Scientist: The target is the bacteriocin immunity protein from Enterococcaceae.

Its sequence: MLDQRERSAQKIIHDLFNDLEKSKDSSFKDIQDVLMKVYQKLDDPKIEQAPLVNRLVNYISFTAITKKLKFSSMQNEWIMELSTIGRKAGLNGVYRSDYGDKNQF

The starting minibinder: SEERRRRRLELYKRFQELAQRAQLILQKPEDDDIDELIEELEALYRELKEEEKLAEGEEKEELKQMIDRTEIIIKVLKRAREERKAQQ

Modelled complex:
Amino acid sequence: MLDQRERSAQKIIHDLFNDLEKSKDSSFKDIQDVLMKVYQKLDDPKIEQAPLVNRLVNYISFTAITKKLKFSSMQNEWIMELSTIGRKAGLNGVYRSDYGDKNQF
Amino acid sequence: SEERRRRRLELYKRFQELAQRAQLILQKPEDDDIDELIEELEALYRELKEEEKLAEGEEKEELKQMIDRTEIIIKVLKRAREERKAQQ
């Protein structure tokens, strides 16, 4: 029984995007745009997953701080799961810290 | 040098960890570690400023950006702390 796609970054991103979409709250629009871009990039097997996910989490956190966005308990759990995946990049994943800039994606 | 690059990246990693903690603490009206988090960010701010003095070129611009981001988070946390006191 291989049931472990629930821990893949793409699955988590998909769930987070859809849950934010249900709110119909336009204040999450920028985060949803970035989630979609990263979701699509993760289809490319040449892209290193952990550094990209690390940058995604950094963007989400800084954007939430500056725009005073609040996530549900479940949404925060998903963001923490993404953070765990992104930490696998170690120091190599932090060398380009473009927090708050959608265009890095 | 490699030592200085590693030092910068360790500071950026600290920023990532503290920013994620700030994001969570701002969502909960709790009476816990907001003062400690502010102190940790202020220490990081000072360390980034010291590294900025030693840096040149693109490295210096990176550090300036991280300093600005750290200051923003500190200001947001301090304002949230004041708002919490006013509601009590």
């Amino acid at each position: 029984m291989l049931d472990q796609r629930e821990r893949s970054a793409q699955k988590i991103i998909h769930d987070l995007f859809n849950d934010l979409e249900k709110s119909k709250d336009s204040s999450f629009k920028d985060i949803q745009d970035v989630l979609m871009k990263v979701y699509q990039k993760l289809d490319d097997p040449k892209i290193e997953q952990a550094p990209l996910v690390n940058r995604l989490v950094n963007y989400i956190s800084f954007t939430a701080i500056t725009k005073k966005l609040k996530f549900s308990s479940m949404q925060n759990e998903w963001i923490m799961e993404l953070s765990t995946i992104g930490r696998k990049a170690g120091l190599n994943g932090v060398y380009r810290s473009d927090y708050g800039d959608k265009n890095q994606f | 040098s490699e030592e200085r690059r590693r030092r910068r990246l360790e500071l950026y990693k600290r920023f990532q960890e503290l920013a994620q903690r700030a994001q969570l603490i701002l969502q909960k009206p709790e009476d816990d570690d907001i003062d400690e988090l502010i102190e940790e960010l202020e220490a990081l701010y000072r360390e980034l400023k010291e590294e900025e003095k030693l840096a040149e070129g693109e490295e210096k611009e990176e550090l300036k950006q991280m300093i600005d981001r750290t200051e923003i988070i500190i200001k947001v946390l301090k304002r949230a702390r004041e708002e919490r006191k006013a509601q009590q």

Colleague: Every structure here, and every gain, loss or lack of effect, is computed rather than measured.

Scientist: What happens with Ala19Glu and Ile73Leu in the binder?

Colleague: The pair is predicted to be very harmful. In the parent sequence, our best design so far, Ala19 on helix 1 grazes target Ser61 and Ile65, while Ile73 on helix 3 rests against target Phe62 and Ile65. The variant cannot be placed reliably on the target. A charge near that greasy patch may be costly, but neither change is tested alone.

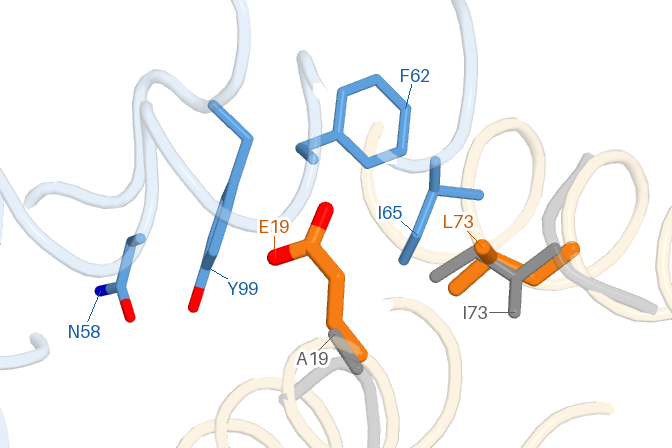
Ala19Glu and Ile73Leu are overlaid on the parent pose near target Asn58, Phe62, Ile65 and Tyr99, with old side chains gray, new ones orange and target residues blue. Each close-up shows one of several predicted models, with close polar atoms joined by dashes; a bond that most other predictions lack is treated as absent in the text.

Scientist: What about Leu9Ala with Ala22Gly, both on helix 1?

Colleague: That is also predicted to be very harmful. Leu9 lies against target Leu91, Val94 and Tyr95, whereas alanine reaches only Leu91. Binder position 22 skims target Ile65 either way, though glycine may loosen the helix. Either change could be responsible.

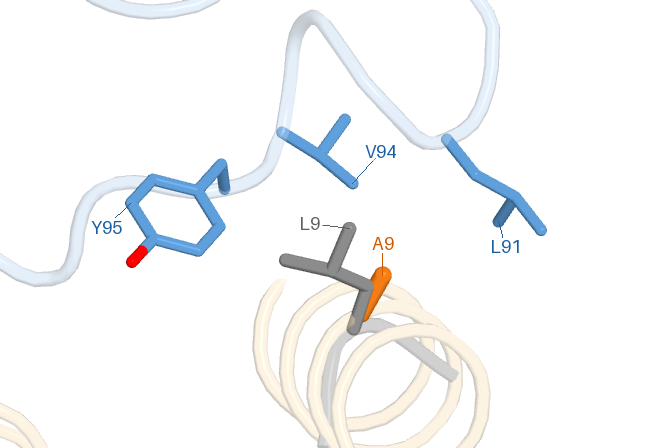
Leu9Ala is shown with target Leu91, Val94 and Tyr95.

Scientist: And Ala19Val with Ala22Glu?

Colleague: Strongly harmful, by the prediction. Both alanines sit lightly against target Ile65, and their replacements leave no dependable pose. Valine's poor fit to helices or glutamate's charge beside a hydrophobic residue might explain it.

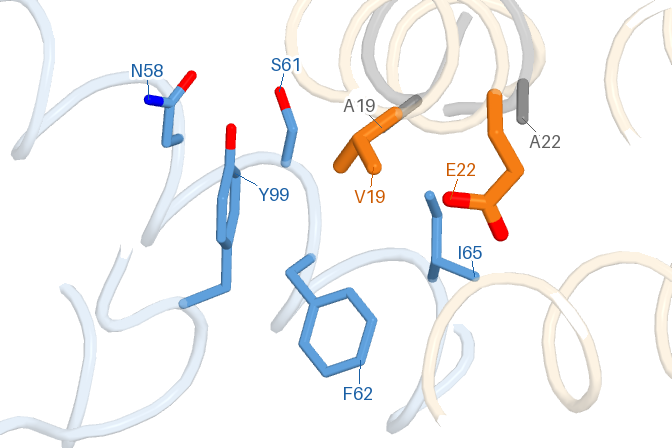
Ala19Val and Ala22Glu are overlaid on the parent pose near target Ser61, Phe62 and Ile65.

Scientist: How does Glu17Leu fare alone?

Colleague: It is predicted to be harmful. Neither side chain at this helix 1 position holds a steady contact. Elsewhere, binder Arg69 gains a hydrogen bond to the backbone of target Tyr99, and binder Glu10 leaves target Leu91. These shifts do not clearly explain the decline.

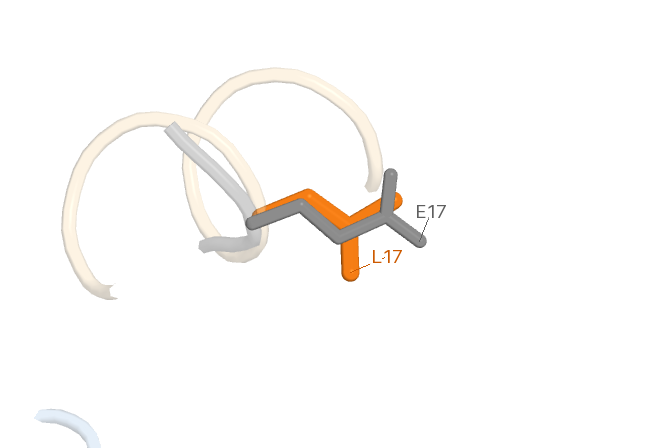
Glu17Leu is shown with no target residue close enough to draw.

Scientist: Suppose we combine Arg6Lys and Leu9Glu?

Colleague: The predicted effect is very harmful. Lys6 loses arginine's faint touch on target Leu91. Glu9 only brushes Leu91, where leucine covers it along with target Val94 and Tyr95, and the binder shifts. A carboxylate probably suits this nonpolar surface poorly, although the two effects cannot be separated.

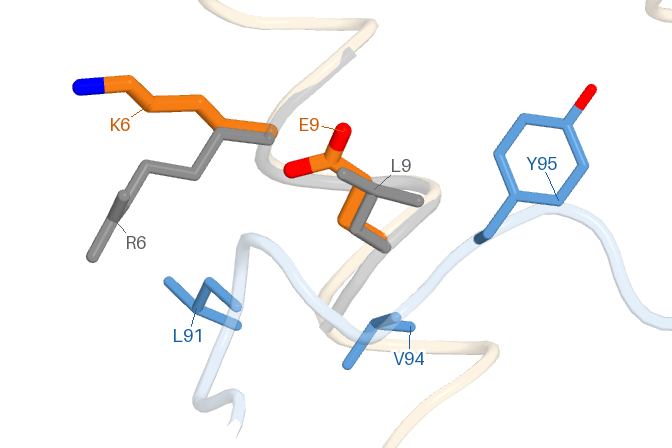
Arg6Lys and Leu9Glu are shown with target Leu91, Val94 and Tyr95.

Scientist: What does Gln16Ser do?

Colleague: It is predicted to be helpful, and it enters the parent sequence. Gln16, midway along helix 1, leans on target Asn58 and Tyr99 and hydrogen bonds to the tyrosine. Serine bonds to Asn58 instead. Binder Lys13 also reaches target Val94, though binder Gln27 loses its bond to target Asn76. A short polar side chain may let the helix settle more comfortably.

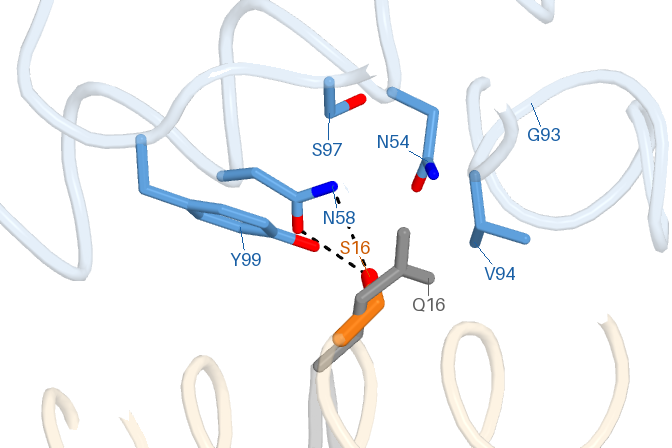
Gln16Ser is shown with target Asn54, Asn58, Val94 and Tyr99.

Scientist: From there, what about Arg5Lys and Leu24Glu?

Colleague: Together they are predicted to be very harmful, leaving the pose uncertain. Arg5 has no stable partner, while Leu24, further along helix 1, lies on target Asn76 and Met80. Putting a charge against methionine is the likelier cause, but that is an inference.

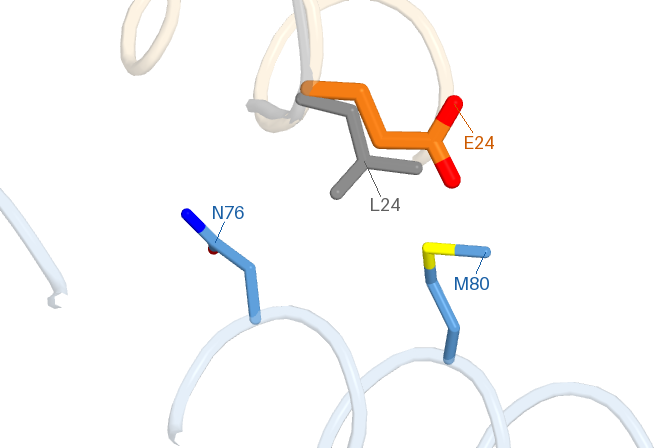
Leu24Glu is overlaid on the parent pose beside target Asn76 and Met80.

Scientist: And a round with Leu26Val and Arg69Met?

Colleague: It comes out as very harmful in the prediction. Leu26 on helix 1 contacts target Ile65 and makes a backbone hydrogen bond to target Lys70; valine keeps neither. On helix 3, Met69 preserves arginine's packing against target Phe62 and Tyr99 but cannot form its salt bridge to target Asp98. Both losses may matter.

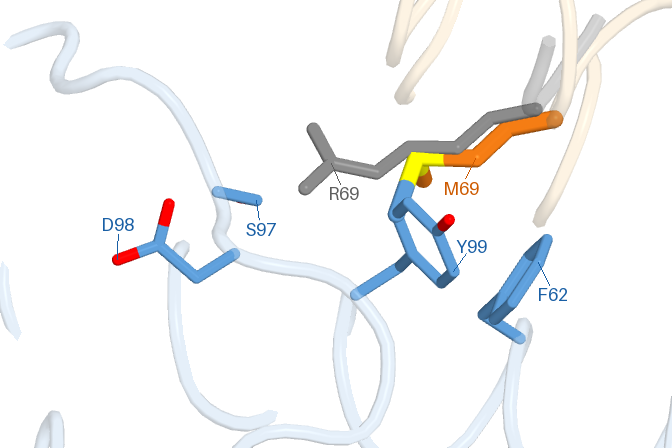
Arg69Met is shown with target Phe62, Ser97, Asp98 and Tyr99.

Scientist: How about Ser16His with Gln20Asn?

Colleague: These are predicted to be severely harmful. Ser16 and Gln20, a helical turn apart, both hydrogen bond to target Asn58, and Gln20 also bonds to target Ser83 and touches Val57. The variant has no trustworthy pose. Histidine may crowd this polar site, or the shorter asparagine may fall short of its partners.

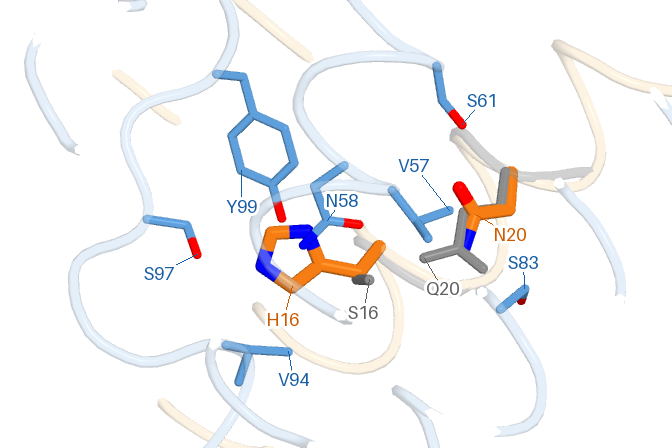
Ser16His and Gln20Asn are overlaid on the parent pose near target Val57, Asn58 and Ser83.

Scientist: And Ser16Val by itself?

Colleague: That change is predicted to be very harmful. Valine touches target Asn58 but has no hydroxyl to bond with it. Binder Tyr12 gains contact with target Ser97 and Tyr99, while binder Glu10 and Lys13 lose target Leu91 and Val94, respectively. Position 16 seems to favor being both small and polar.

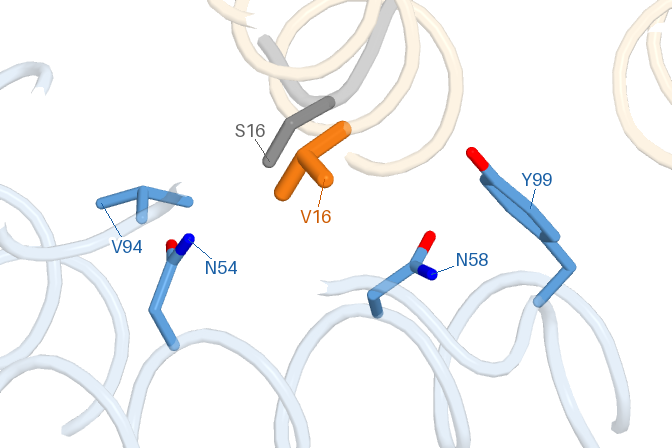
Ser16Val is shown with target Asn54, Asn58, Val94 and Tyr99.

Scientist: What comes of Ile73Ala?

Colleague: The prediction is that it is harmful. Isoleucine reaches from helix 3 to target Phe62 and Ile65, and alanine holds neither. Binder Phe15 and Ala22 pick up contacts with those residues, apparently without making up for the missing hydrophobic bulk.

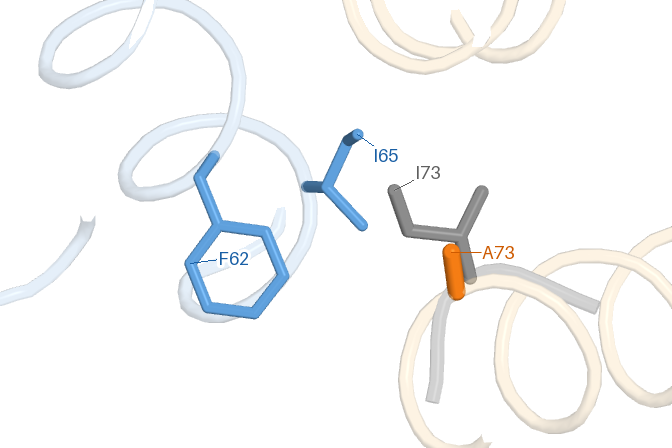
Ile73Ala is shown with target Phe62 and Ile65.

Scientist: What about Leu9Ile plus Gln27Glu?

Colleague: That combination is predicted to be very harmful, and no reliable pose emerges. Leu9 contacts target Leu91 and Tyr95, while Gln27, at the far end of helix 1, hydrogen bonds to the backbone of target Leu69 and Phe71. Glutamate cannot donate hydrogen bonds as the amide does, which may matter, though isoleucine's branching could contribute.

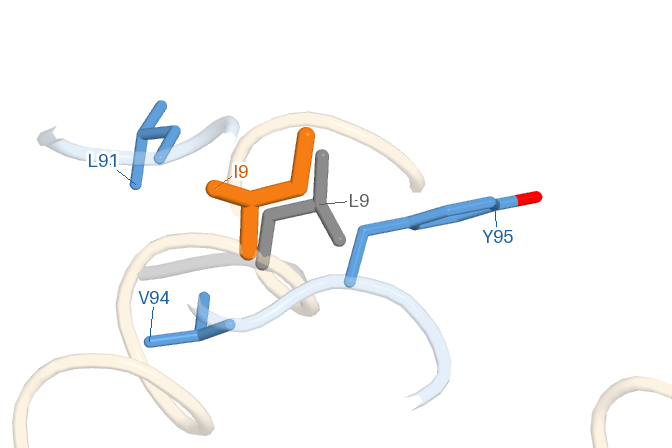
Leu9Ile is overlaid on the parent pose beside target Leu91, Val94 and Tyr95.

Scientist: And Gln23Phe with Arg79Pro?

Colleague: This round is predicted to be helpful, so both changes join the parent sequence. Gln23 on helix 1 contacts target Ser61, Ile65 and Phe71 and bonds to Asn76. Phenylalanine gives up that bond but adds target Ala64 and Ile79, plausibly filling a largely hydrophobic pocket, while binder Gln27 regains its bond to Asn76. On helix 3, Pro79 has no steady contact but removes a positive charge near target Lys68. Better packing, less repulsion or both could account for the gain.

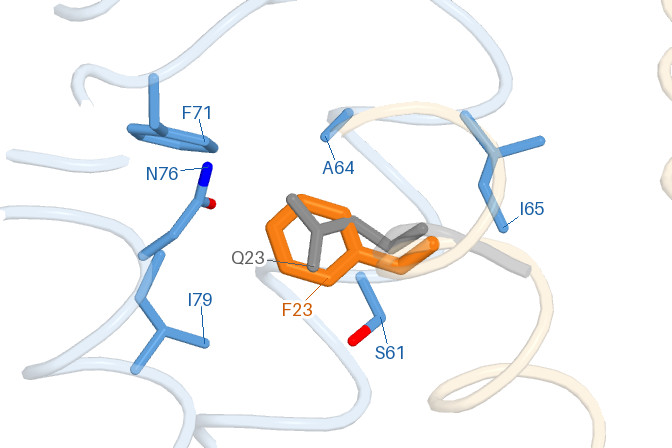
Gln23Phe is shown with target Ser61, Ala64, Ile65, Phe71, Asn76 and Ile79.

Scientist: What does Glu17Leu do in this parent sequence?

Colleague: Here it is predicted to be harmless. Leucine now lies against target Arg87, where glutamate has no lasting contact, but it brings no clear gain and is not kept. The same change hurts the starting design, so its effect depends on the surrounding sequence.

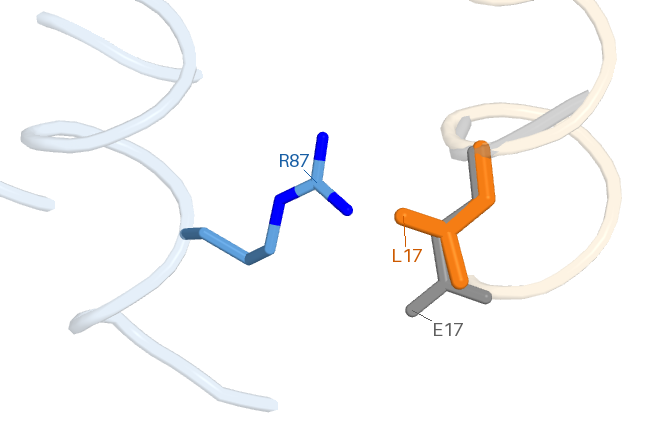
Glu17Leu is shown with target Arg87.

Scientist: And Tyr12Phe?

Colleague: Harmless, according to the prediction, and the parent sequence stands. Either ring extends from helix 1 onto target Val94, suggesting the hydroxyl adds little. Binder Leu9 also picks up target Tyr95, without evident benefit.

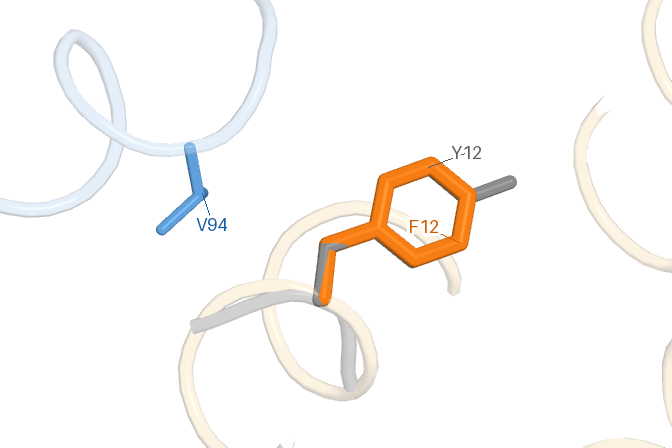
Tyr12Phe is shown with target Val94.

Scientist: How do Ala19Leu and Glu59Ile fare?

Colleague: They are predicted to be harmless, and are not carried forward. Leu19 fits against target Asn58, Ser61, Phe62 and Tyr99, so there is room for more than alanine. However, binder Gln20 trades target Asn54, Val57 and Asn58 for a bond to Ser61, perhaps cancelling the gain. Position 59 on helix 3 has no steady partner either way.

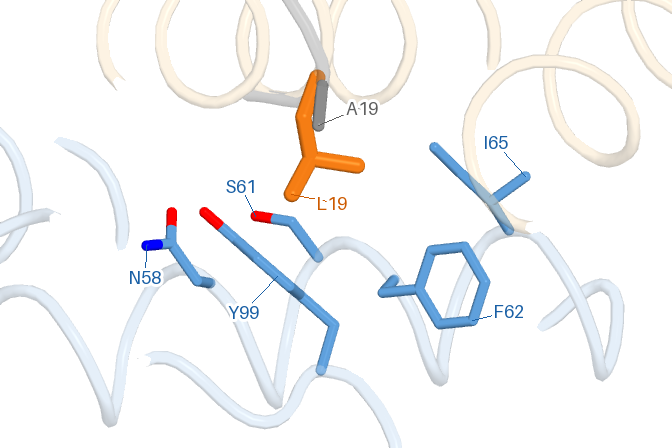
Ala19Leu is shown with target Asn58, Ser61, Phe62, Ile65 and Tyr99.

Scientist: What about Leu9Ala with Arg69Lys?

Colleague: The predicted effect is harmless, leaving the parent sequence as it is. Ala9 still touches target Leu91 and adds Tyr95, so leucine is not essential here. Lys69 keeps target Phe62 and Tyr99, exchanging the Asp98 salt bridge for a bond to the Tyr99 backbone. Its long, positively charged chain seems a fair substitute for arginine.

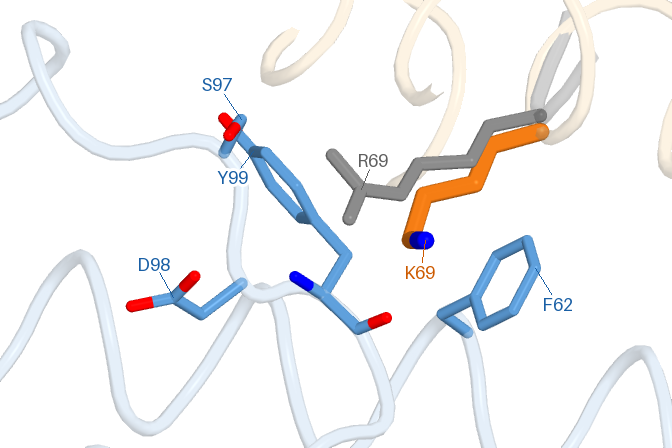
Arg69Lys is shown with target Phe62, Ser97, Asp98 and Tyr99.

Scientist: And Leu9Arg with Gln27Leu?

Colleague: That pair is predicted to be very harmful. Arg9 contacts target Tyr95 instead of Leu91. Leu27 still touches target Asn76 but loses glutamine's hydrogen bonds to it and to the backbone of target Leu69 and Phe71. Binder Leu26 also loses its bond to target Lys70. Releasing this target loop is a plausible cause, though Arg9 may share the blame.

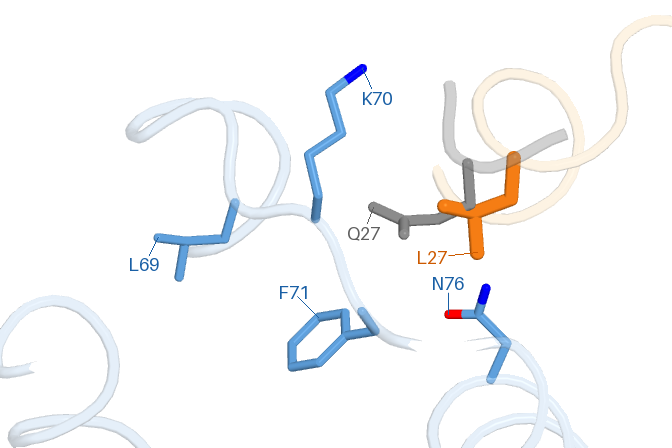
Gln27Leu is shown with target Leu69, Lys70, Phe71 and Asn76.

Scientist: What happens with Phe23Tyr?

Colleague: It is predicted to be harmless, and phenylalanine stays. Tyrosine retains target Ser61, Ile65, Phe71 and Ile79, loses Ala64 and hydrogen bonds to Asn76. The pocket appears to accept either ring.

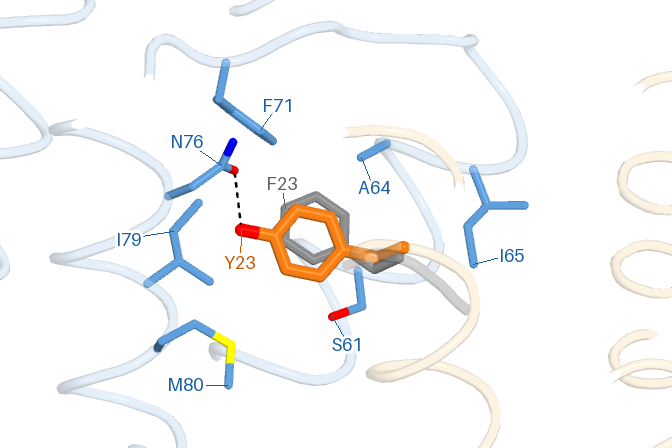
Phe23Tyr is shown with target Ser61, Ala64, Ile65, Phe71, Asn76 and Ile79.

Scientist: Which design is best overall?

Colleague: The one carrying Gln16Ser, Gln23Phe and Arg79Pro, which is predicted to be far better than the start and has a confidently modelled interface.

Its sequence: SEERRRRRLELYKRFSELAQRAFLILQKPEDDDIDELIEELEALYRELKEEEKLAEGEEKEELKQMIDRTEIIIKVLKPAREERKAQQ

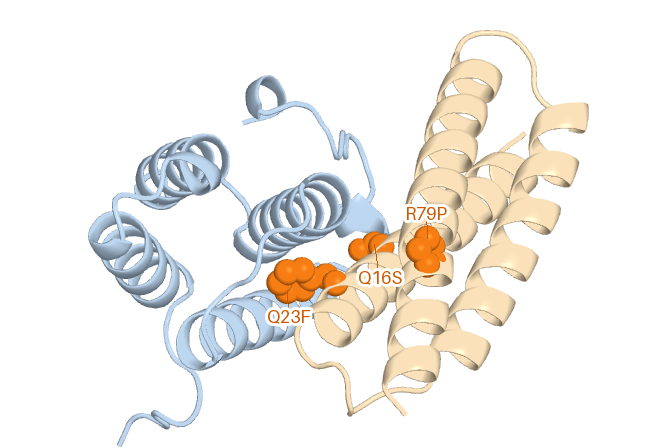
The whole complex is shown with the target pale blue, the binder pale orange and the side chains from Gln16Ser, Gln23Phe and Arg79Pro as orange spheres.

Scientist: So what does this target want from a binder?

Colleague: On helix 1, the predictions favor a small polar Ser16 and an amide-bearing Gln20 facing target Asn54 and Asn58, an aromatic ring at 23 among target Ile65, Phe71 and Ile79, and Gln27 bonding to the target's loop backbone. Binder leucines 24 and 26 cover target Met80 and Ile65. On helix 3, they favor a long positive residue at 69 beside target Asp98 and Tyr99, and hydrophobic bulk at 73 against target Phe62 and Ile65.

Single changes argue most directly against valine at binder position 16 and alanine at 73. With less certainty, since the changes come in pairs, the predictions also disfavor charges at 9, 19, 22 and 24, glycine at 22, and losing the amide at 27.